Designing a nanobody against a periplasmic amino acid-binding protein

A surface rich in threonines and carboxylates poses a chemical problem: its polar groups are already well served by water, and a binder that covers them must supply partners of its own. The site considered here mixes such groups with an arginine and small phenylalanine and isoleucine patches. It belongs to the periplasmic component of an ABC-type amino acid transport/signal transduction system from Pseudomonadota. All structures and binding effects are computed predictions, not measurements, and may be mistaken.

The target sequence is: MNAKSLVTAALLIAGSSLAAQAADTINVATNIANVPFEFQDGSGTLMGFEVDIMRLVGEKLGKPVEFQEMPFQSLFAAVQSTRSDVAIGSITITPTRMEQVAFTQPMFDADQCLTVGAKSGIEGVEGMEGKTLAVITGTTGEIWASESEGKLKFASISRYDGNQDPMMDIATGRIDGFVHDCPIDAYYIKDKPQFKIVATIPTNEQFGLMLPKNSPILEGVNKAITELKESGEMAKLHEKWFGMAPAEDSSTVKVLPMPGL

The starting nanobody is: QVQLQESGGGLVQPGGSLRLSCTASESILSFYLVGWYRQISGKERELVARINDIYGSIDYSDSVKGRFTITRDNTKNTVYLQMNSLKRGDTAVYYCNAVERPSGNPKNIWGQGTQVTVSS

Predicted structure:
């Protein structure tokens, strides 16, 4: 008599547990050809500055992190569709992007650096008067060089594409200086004493972590970035990957507002 | 890989107008520079108009300033060049160009080009 109703209730409880556990993982879209931000080592292990940041963010939120490797252009679709919770890839915060996606506070200043031969005697950008300057076409360094040519009076500007190596042309004396992304060139030259960086050229270009426009974890991820900055862990990661401490007034050290707030 | 497809070229009389379109195969949010170049027969390719997303600015060459307008529609992945008050000297192949810059290795992406001929 009437024992039939009790068996049906037990099956509903099990389904709820599985759904809750699946919602806890932070899925991170990443590219893999972006040394030293995110890349694979010789064994195929994903590593880099932003990879380490995301692992620490996951620890602070008490959530596992899983990475999905994809081309840079695919990062935007993955976040916009909410297929990924966060994207990393040295992603510049821009007004156009902020119309479609959200960003954490900036955590990196993407400046250009002037690299010269260590024995050239060139000091700062003023030392390039009458000298041959290399840039890569399509960079903020090229824009800066073109705008500065009249004031700084370069002998010429040599415009390279991304498949050429201006550092080799410095080494041979074919060009005198190269304006290019500071973090990439600092990483390239750290064990090569024939080169030195003699100037930093501000670009106002800043990186942030990219999330869906109305992401439920945006505030939590941004708070984790604040905590990493305040604890000094962000500065330690910067030194680990770039071989130098970040400037005290940089986006890597300074707690900043979220863009568009 | 991202592909750019131009359209809207053709024959037009002096003083006329054309609108060029450039449609990307994927989202244009990955671009930080996007614009139009042209190649006049026997000359080097030259900048016409370019959107710079980092600074929120637009660059026009002096020869087209005040006559041409670049715009974009991110929902359609399309960049437009409105060309007004066309002159015979505007006859060229017009190319769409975009730049992605992951990790300081900029990737220039070029369209196939579309012919604009200003003739009476």
């Amino acid at each position: 008599m009437n024992a039939k109703s009790l068996v049906t209730a037990a099956l509903l409880i099990a389904g709820s547990s599985l759904a809750a556990q699946a919602a806890d993982t932070i899925n991170v879209a990443t590219n893999i050809a972006n040394v030293p931000f995110e890349f694979q080592d010789g064994s195929g292990t994903l590593m880099g500055f932003e990879v380490d940041i995301m692992r620490l963010v996951g620890e602070k939120l008490g959530k596992p992190v899983e990475f999905q490797e994809m081309p840079f252009q695919s990062l935007f679709a993955a976040v916009q569709s909410t297929r990924s919770d966060v994207a990393i890839g040295s992603i510049t915060i821009t007004p156009t992007r902020m119309e479609q996606v959200a960003f954490t506070q900036p955590m990196f200043d993407a400046d250009q650096c002037l690299t010269v031969g260590a024995k050239s005697g060139i000091e700062g950008v003023e030392g390039m008067e009458g000298k041959t300057l290399a840039v890569i076409t399509g960079t903020t360094g090229e824009i800066w060089a073109s705008e500065s040519e009249g004031k700084l009076k370069f002998a010429s500007i040599s415009r390279y594409d991304g498949n050429q190596d201006p550092m080799m042309d410095i080494a041979t004396g074919r060009i005198d200086g190269f304006v290019h992304d500071c973090p990439i060139d600092a990483y390239y030259i750290k064990d090569k004493p024939q080169f030195k960086i003699v100037a930093t050229i501000p670009t106002n270009e800043q990186f942030g972590l990219m999330l869906p426009k109305n992401s439920p974890i945006l505030e939590g991820v941004n708070k984790a970035i604040t905590e990493l900055k305040e604890s000094g862990e962000m500065a330690k990661l910067h030194e680990k990957w770039f071989g130098m401490a970040p400037a005290e007034d940089s986006s890597t050290v300074k707690v900043l507002p979220m863009p568009g707030l | 890989q991202v592909q750019l497809q131009e359209s809207g070229g053709g024959l037009v009389q002096p003083g006329g107008s054309l609108r060029l379109s450039c449609t990307a195969s994927e989202s244009i949010l990955s671009f930080y520079l996007v614009g139009w170049y042209r190649q006049i027969s026997g000359k080097e390719r030259e900048l016409v108009a370019r959107i710079n997303d980092i600074y929120g600015s637009i660059d026009y060459s002096d020869s087209v300033k005040g006559r041409f307008t670049i715009t974009r529609d991110n929902t359609k992945n399309t960049v437009y060049l409105q060309m007004n008050s066309l002159k015979r000297g505007d006859t060229a192949v017009y190319y769409c160009n975009a730049v992605e810059r992951p990790s300081g290795n900029p990737k220039n992406i070029w369209g196939q080009g579309t012919q604009v001929t200003v003739s009476s």

Numbering runs sequentially along each chain, without an antibody scheme. Mutations are always in the binder, and each mutant is built from and compared with the current lead, initially the starting nanobody. In that design, CDR1 lies against the target's Phe72 and Phe76, CDR2 meets its Thr96, and CDR3 reaches its Asp181 and Glu205.

We begin with L33I+Y55R+R101D+P102G: predicted binding goes up. In CDR3, Arg101 paired with the target's Asp181 and Glu205. With the pose shifted, Asp101 instead forms a salt bridge with the target's Arg97, hydrogen bonds to its Thr92 and rests against its Phe72. Gly102 trades proline's contact with that phenylalanine for a backbone hydrogen bond to the target's Asn31. In CDR2, Arg55 replaces tyrosine's hydrogen bond to the target's Thr203 backbone with a salt bridge to its Glu147, while in CDR1 residue 33 moves from the target's Gly138 to Thr139. The binder's Arg50 also gains a salt bridge to the target's Glu142. Better charge pairing plausibly helps, though no single mutation can take the credit. All four are carried forward.

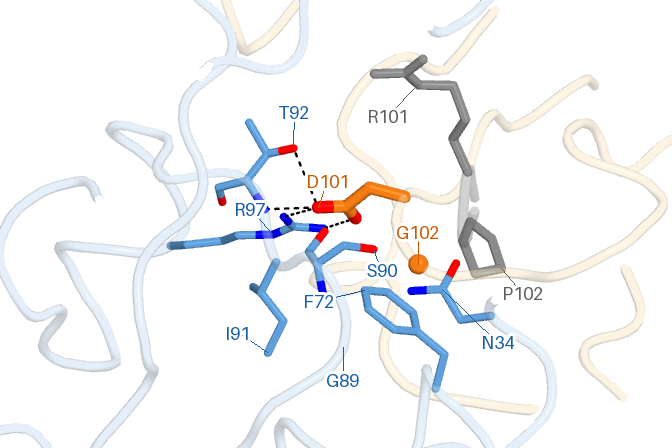
R101D and P102G near the target's Phe72, Thr92 and Arg97, with old side chains gray, new ones orange and target residues blue. Here and below, any dashes link polar atoms that lie close in one sampled model; the description keeps to bonds found in a majority of the models.

Once L29I+Y32H+I33L+R50L is introduced, the nanobody becomes a far weaker binder in the prediction. In the lead, the binder's Leu29 lies against the target's Phe76 and Gln100, its Tyr32 hydrogen bonds to the target's Glu205, and its Ile33 touches the target's Thr139. Leucine at 50 cannot keep the salt bridge to the target's Glu142. The mutant cannot be placed reliably, so the damage cannot be apportioned.

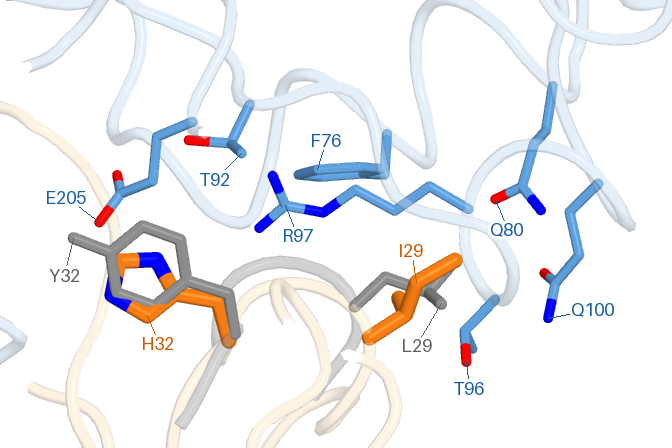
L29I and Y32H with the target's Phe76, Gln100 and Glu205.

The Y32K+N105S mutant looks, by computation, like a better binder than the current lead. In CDR1, lysine gives up tyrosine's contact with the target's Thr92 and turns the hydrogen bond with its Glu205 into a salt bridge. The framework's Arg45 also picks up the target's Asp161. Residue 105 in CDR3 has no lasting contact before or after, so the lysine is the likelier contributor, although it is not tested alone. Both mutations are kept.

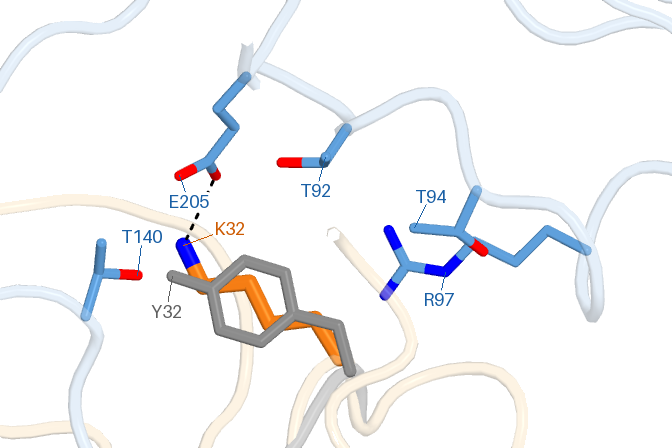
Y32K beside the target's Thr92 and Glu205.

With K107Q, the predicted affinity is higher than that of the current lead. Lys107 in CDR3 had no stable partner, whereas glutamine hydrogen bonds to the target's His180. The binder's Ser103 also gains a hydrogen bond to the target's Asn34 and contact with its Ile184. A neutral amide can both donate and accept hydrogen bonds, which may suit a histidine better than a positive charge does. This mutant becomes the lead.

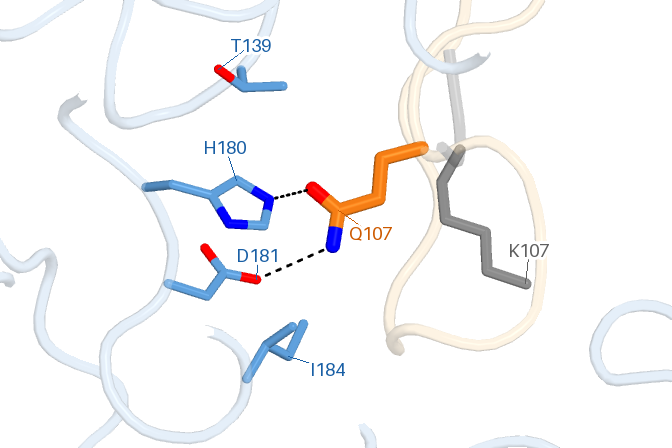
K107Q with the target's His180, Asp181 and Ile184.

For K32Y+R55D+P106S+Q107R, predicted binding goes down sharply. The salt bridges to the target's Glu205 and Glu147 are lost, along with the hydrogen bond to its His180 and proline's contact with its Gly162. The nanobody adopts a different pose, with Tyr32 at the target's Tyr187 and Lys192, and Asp55 at its Lys240 and Trp241. Ser106 and Arg107 only graze the target. Putting a carboxylate where an arginine faced a glutamate is one plausible cause among several.

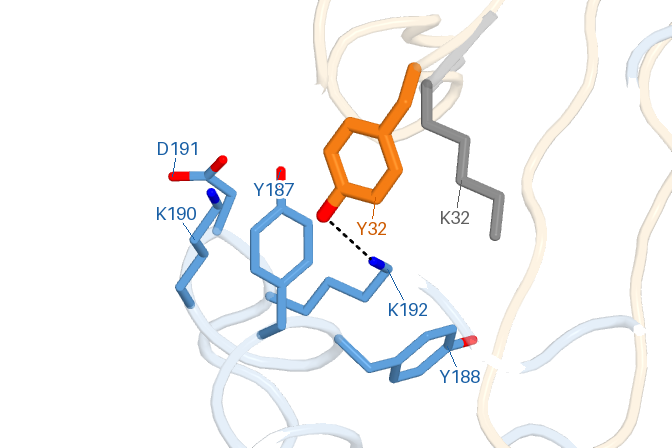
K32Y near the target's Tyr187 and Lys192, with the old binder laid onto the new pose.

Once N52M is introduced, the nanobody is expected to be a weaker binder. Asn52 in CDR2 only brushes the target's Ile143, and methionine makes fuller contact, a reasonable hydrophobic match. Elsewhere, however, the binder's Leu29 and Asp53 lose contacts with the target's Thr96, and its Lys32 fits less closely against the target's Glu205. The local gain seems to cost more than it returns.

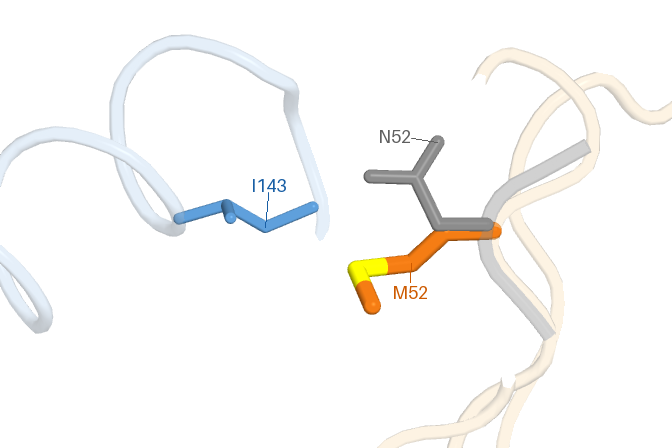
N52M beside the target's Ile143.

The L29G mutant looks like a far worse binder than the current lead in the model. Leu29 in CDR1 nestles against the target's Phe76, Thr96 and Gln100, with its backbone hydrogen bonded to the target's Arg97. Glycine removes the side chain and makes the loop more flexible, and no dependable binding arrangement emerges. The leucine may act as a hydrophobic anchor.

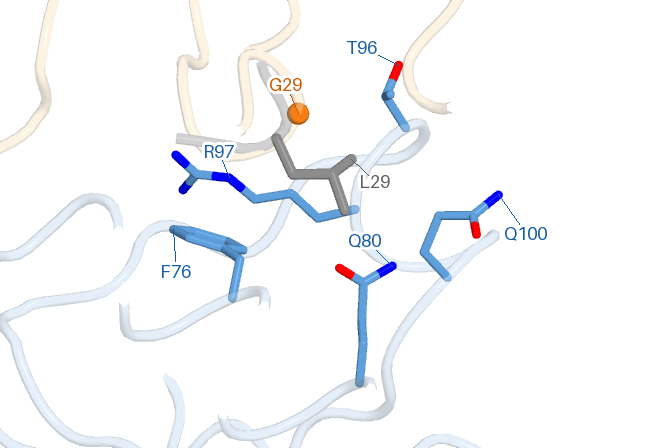
L29G near the target's Phe76, Thr96 and Gln100, with the mutant laid onto the earlier pose.

The computed affinity of L29Y+D53A+G102Y+G104M is far lower than that of the current lead. Tyrosine enlarges residue 29, and alanine removes the carboxylate with which Asp53 hydrogen bonds to the target's Thr94 and Thr96. Bulky groups also replace two CDR3 glycines, one close to the target's Asn34 and Ser90, the other bonded backbone to backbone with its Ala33. Crowding and lost hydrogen bonds could both matter, but the complex is too uncertain to tell.

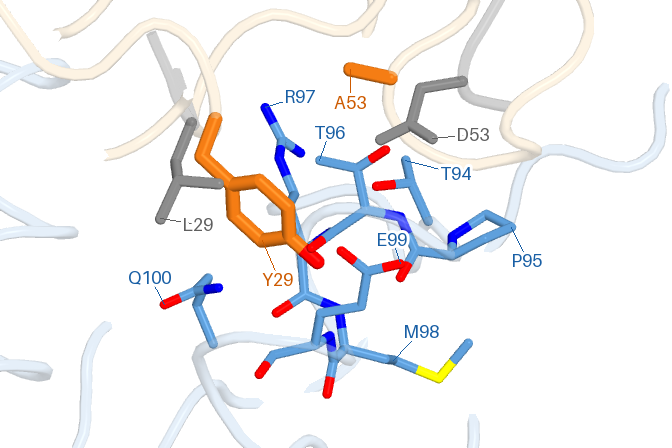
L29Y and D53A near the target's Thr94, Thr96 and Gln100, with the mutant laid onto the earlier pose.

On K32E+D53H, predicted binding goes down steeply. Glu32 has the same charge as the target's Glu205 and leaves it, just skimming the target's Gly138 and Thr140. His53 still touches the target's Thr94 and Thr96, but hydrogen bonds to its Arg97 instead of to them. The pose shifts, and the binder's Arg45 loses its salt bridge. Either the charge reversal or the broken threonine bonds could be responsible.

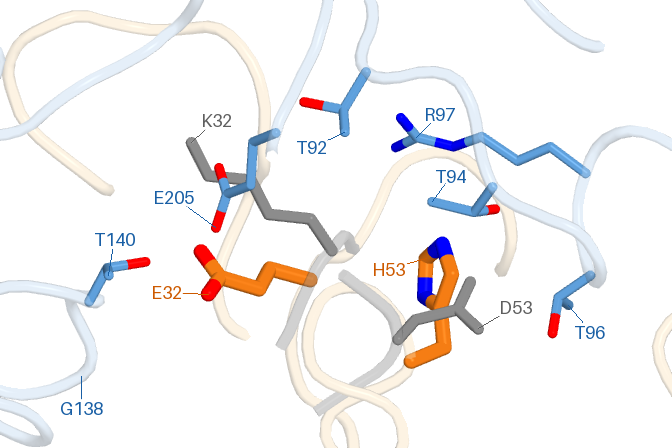
D53H and K32E with the target's Thr94, Thr96, Arg97 and Glu205.

With N52F+D53N+G104L+N108K in place, the nanobody is modelled as a much weaker binder. Phenylalanine adds bulk where Asn52 sat near the target's Ile143, Asn53 lacks the charge that faced the target's threonines, and leucine adds a side chain at a close backbone contact. Lysine replaces Asn108 in CDR3, which touched the target's Ile136 and hydrogen bonded to its Thr137 backbone. No trustworthy structure results, leaving the cause open.

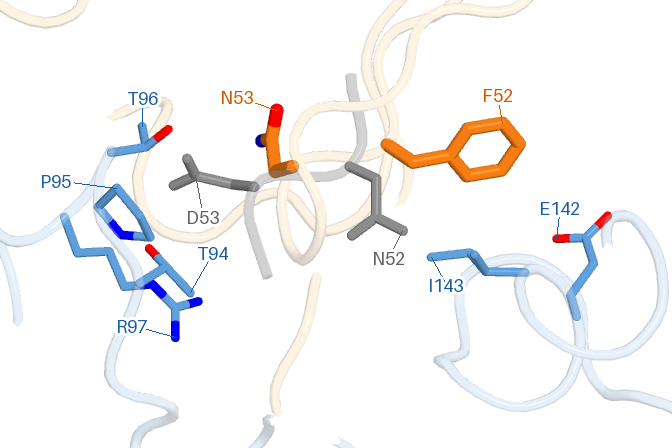
D53N and N52F with the target's Thr94, Thr96 and Ile143.

The P106F mutant is predicted to be a much worse binder than the current lead. Pro106 rests on the target's Gly162, and with phenylalanine the nanobody finds no well-defined position. Proline is compact and restricts the backbone, so the mutation may both crowd the contact and loosen CDR3.

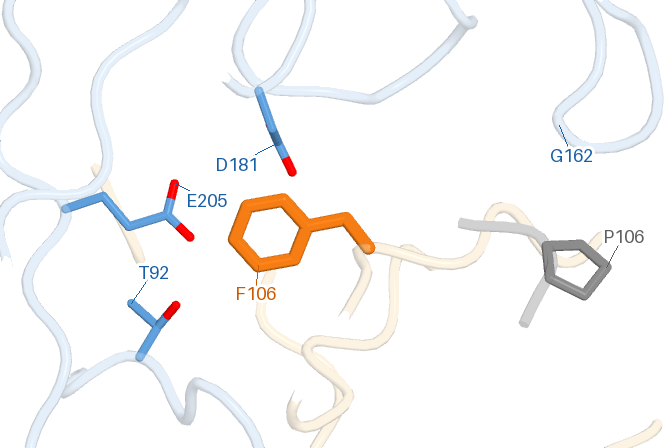
P106F near the target's Gly162 and Asp181, with the mutant laid onto the earlier pose.

For L29G+S30H, the expected affinity is far below that of the current lead. Besides losing the leucine, CDR1 exchanges the small Ser30, which fits against the target's Phe72, Gln73 and Phe76, for a ring. The placement is again unreliable. Since L29G alone does the same, we learn only that histidine does not rescue it.

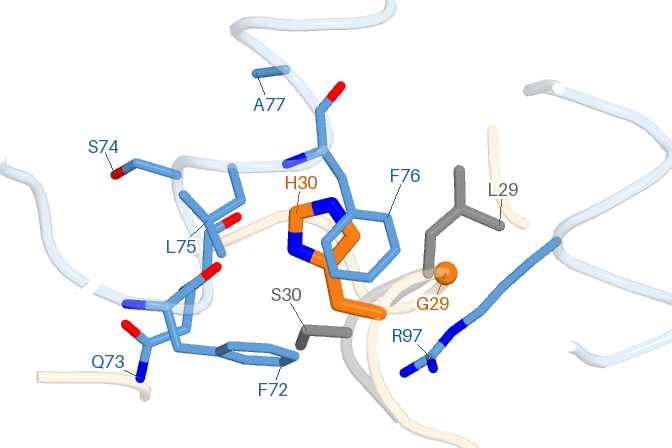
L29G and S30H near the target's Phe72, Gln73 and Phe76, with the mutant laid onto the earlier pose.

Turning to I33L+N52D+R55Y+S103R, predicted binding goes down a long way. Tyr55 touches the target's Asn204 in place of the salt bridge to its Glu147. Arg103 abandons serine's contacts with the target's Asn34 and Ile184 for its Phe72. Leu33 slips from the target's Thr139 to Gly138, while residue 52 still only brushes its Ile143. The binder's Asp101 also ends up near the target's Glu205, a probable repulsion. The loss may be spread over several mutations.

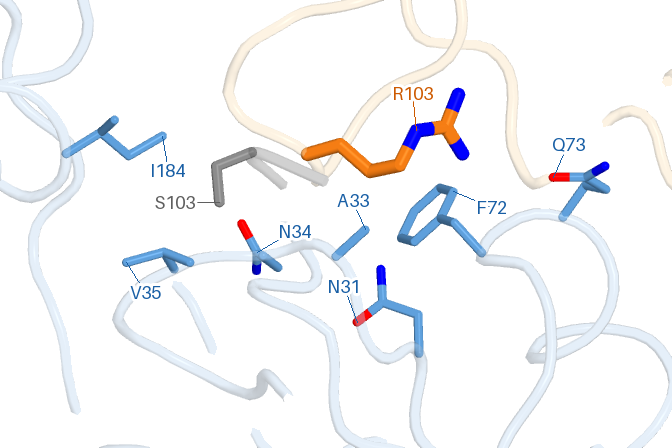
S103R with the target's Asn34, Phe72 and Ile184.

Once L29A is introduced, the nanobody becomes a far weaker binder by prediction, with no credible bound structure. Alanine lacks glycine's extra backbone freedom, yet fares similarly. This suggests that what matters is leucine's nonpolar bulk against the target's Phe76, Thr96 and Gln100, which a methyl group cannot supply.

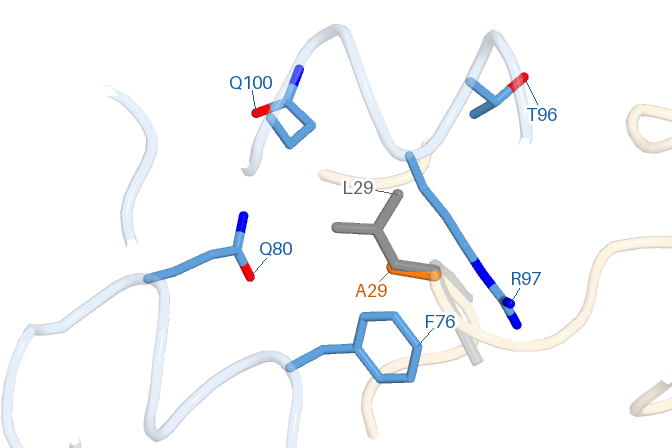
L29A near the target's Phe76, Thr96 and Gln100, with the mutant laid onto the earlier pose.

The S103A mutant looks like neither a better nor a worse binder than the current lead in the calculation. Alanine loses serine's side-chain hydrogen bond to the target's Asn34, but keeps the backbone one and sits against the target's Asn34 and Ile184. The hydroxyl appears dispensable when a small side chain remains. The lead keeps its serine.

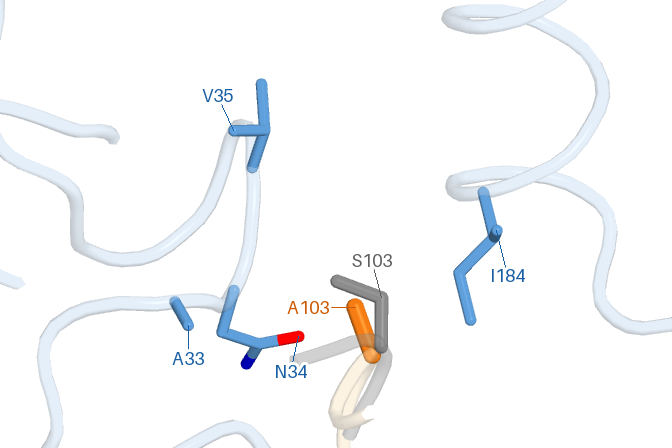
S103A with the target's Asn34 and Ile184.

With I54H+D101E, the modelled affinity is much lower than that of the current lead. Ile54 in CDR2 leaned on the target's Glu205, and Asp101 engaged its Phe72, Thr92 and Arg97. In the shifted pose, neither replacement holds a contact. Glutamate keeps the charge but is a methylene longer, perhaps too long for this network, though the histidine may share the blame.

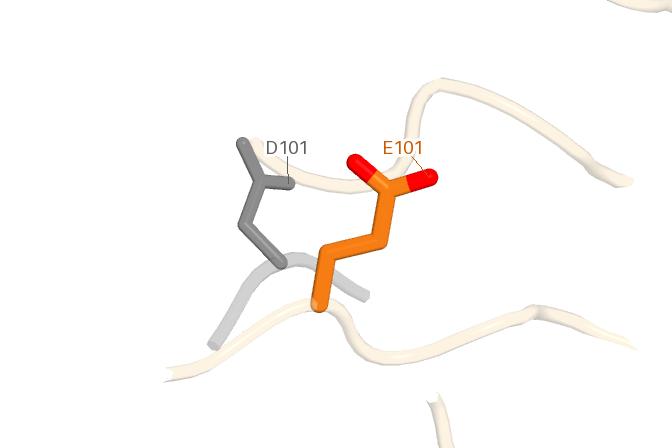
D101E, with the old binder laid onto the new pose and no target residue near enough to draw.

As for I33A, predicted binding goes down greatly. Isoleucine rests on the target's Thr139, whereas alanine hardly reaches its Gly138. The binder's Tyr37 gains a hydrogen bond to the target's Glu142, but its Gln107 loses the target's His180, and its Lys32 and Asp53 each lose a contact. The branched side chain probably helps seat the surrounding loops.

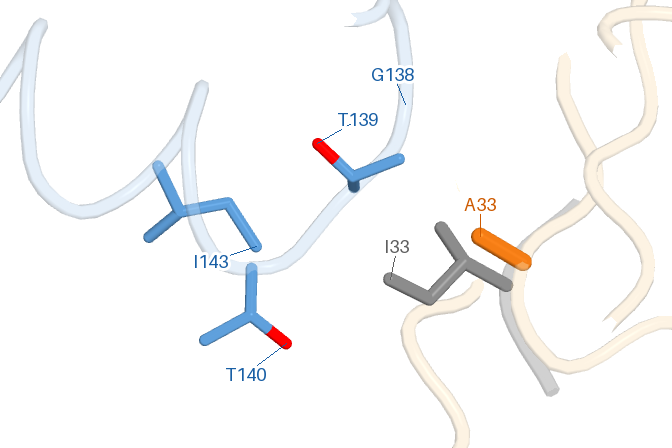
I33A beside the target's Gly138 and Thr139.

The best design overall is therefore the lead obtained with K107Q, which carries Y32K+L33I+Y55R+R101D+P102G+N105S+K107Q. It is predicted to bind far better than the starting nanobody, with a confidently modelled interface.

Its sequence is: QVQLQESGGGLVQPGGSLRLSCTASESILSFKIVGWYRQISGKERELVARINDIRGSIDYSDSVKGRFTITRDNTKNTVYLQMNSLKRGDTAVYYCNAVEDGSGSPQNIWGQGTQVTVSS

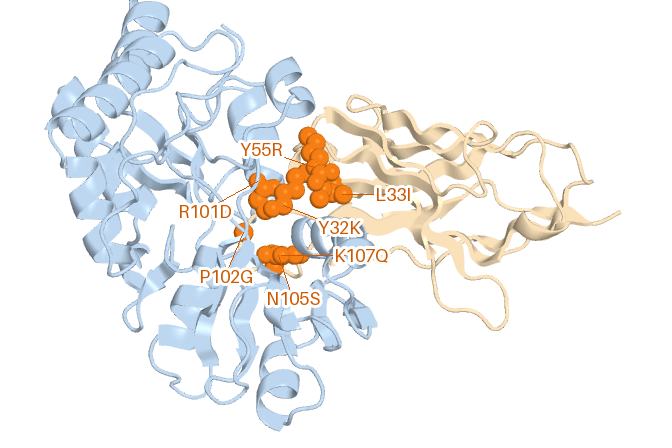
The whole final complex, with the target pale blue, the binder pale orange and side chains that differ from the start as orange spheres.

What, then, does this target want? Single mutations give the clearest evidence. The predictions favor leucine at binder position 29 against the target's Phe76, isoleucine at 33 against its Thr139, proline at 106 over its Gly162, and glutamine at 107 for its His180. Position 103 accepts serine or alanine.

From combined mutations, and so less certainly, they favor matched charges: the binder's Lys32, Arg50 and Arg55 facing the target's Glu205, Glu142 and Glu147, respectively. They also favor short carboxylates, with the binder's Asp53 at the target's Thr94 and Thr96, and its Asp101 at the target's Thr92 and Arg97.

The predictions argue against shrinking binder residues 29 or 33, placing methionine at 52, or putting an aromatic ring at 106. More tentatively, they discourage acids at 32 or 55 and bulky side chains at 102 through 104.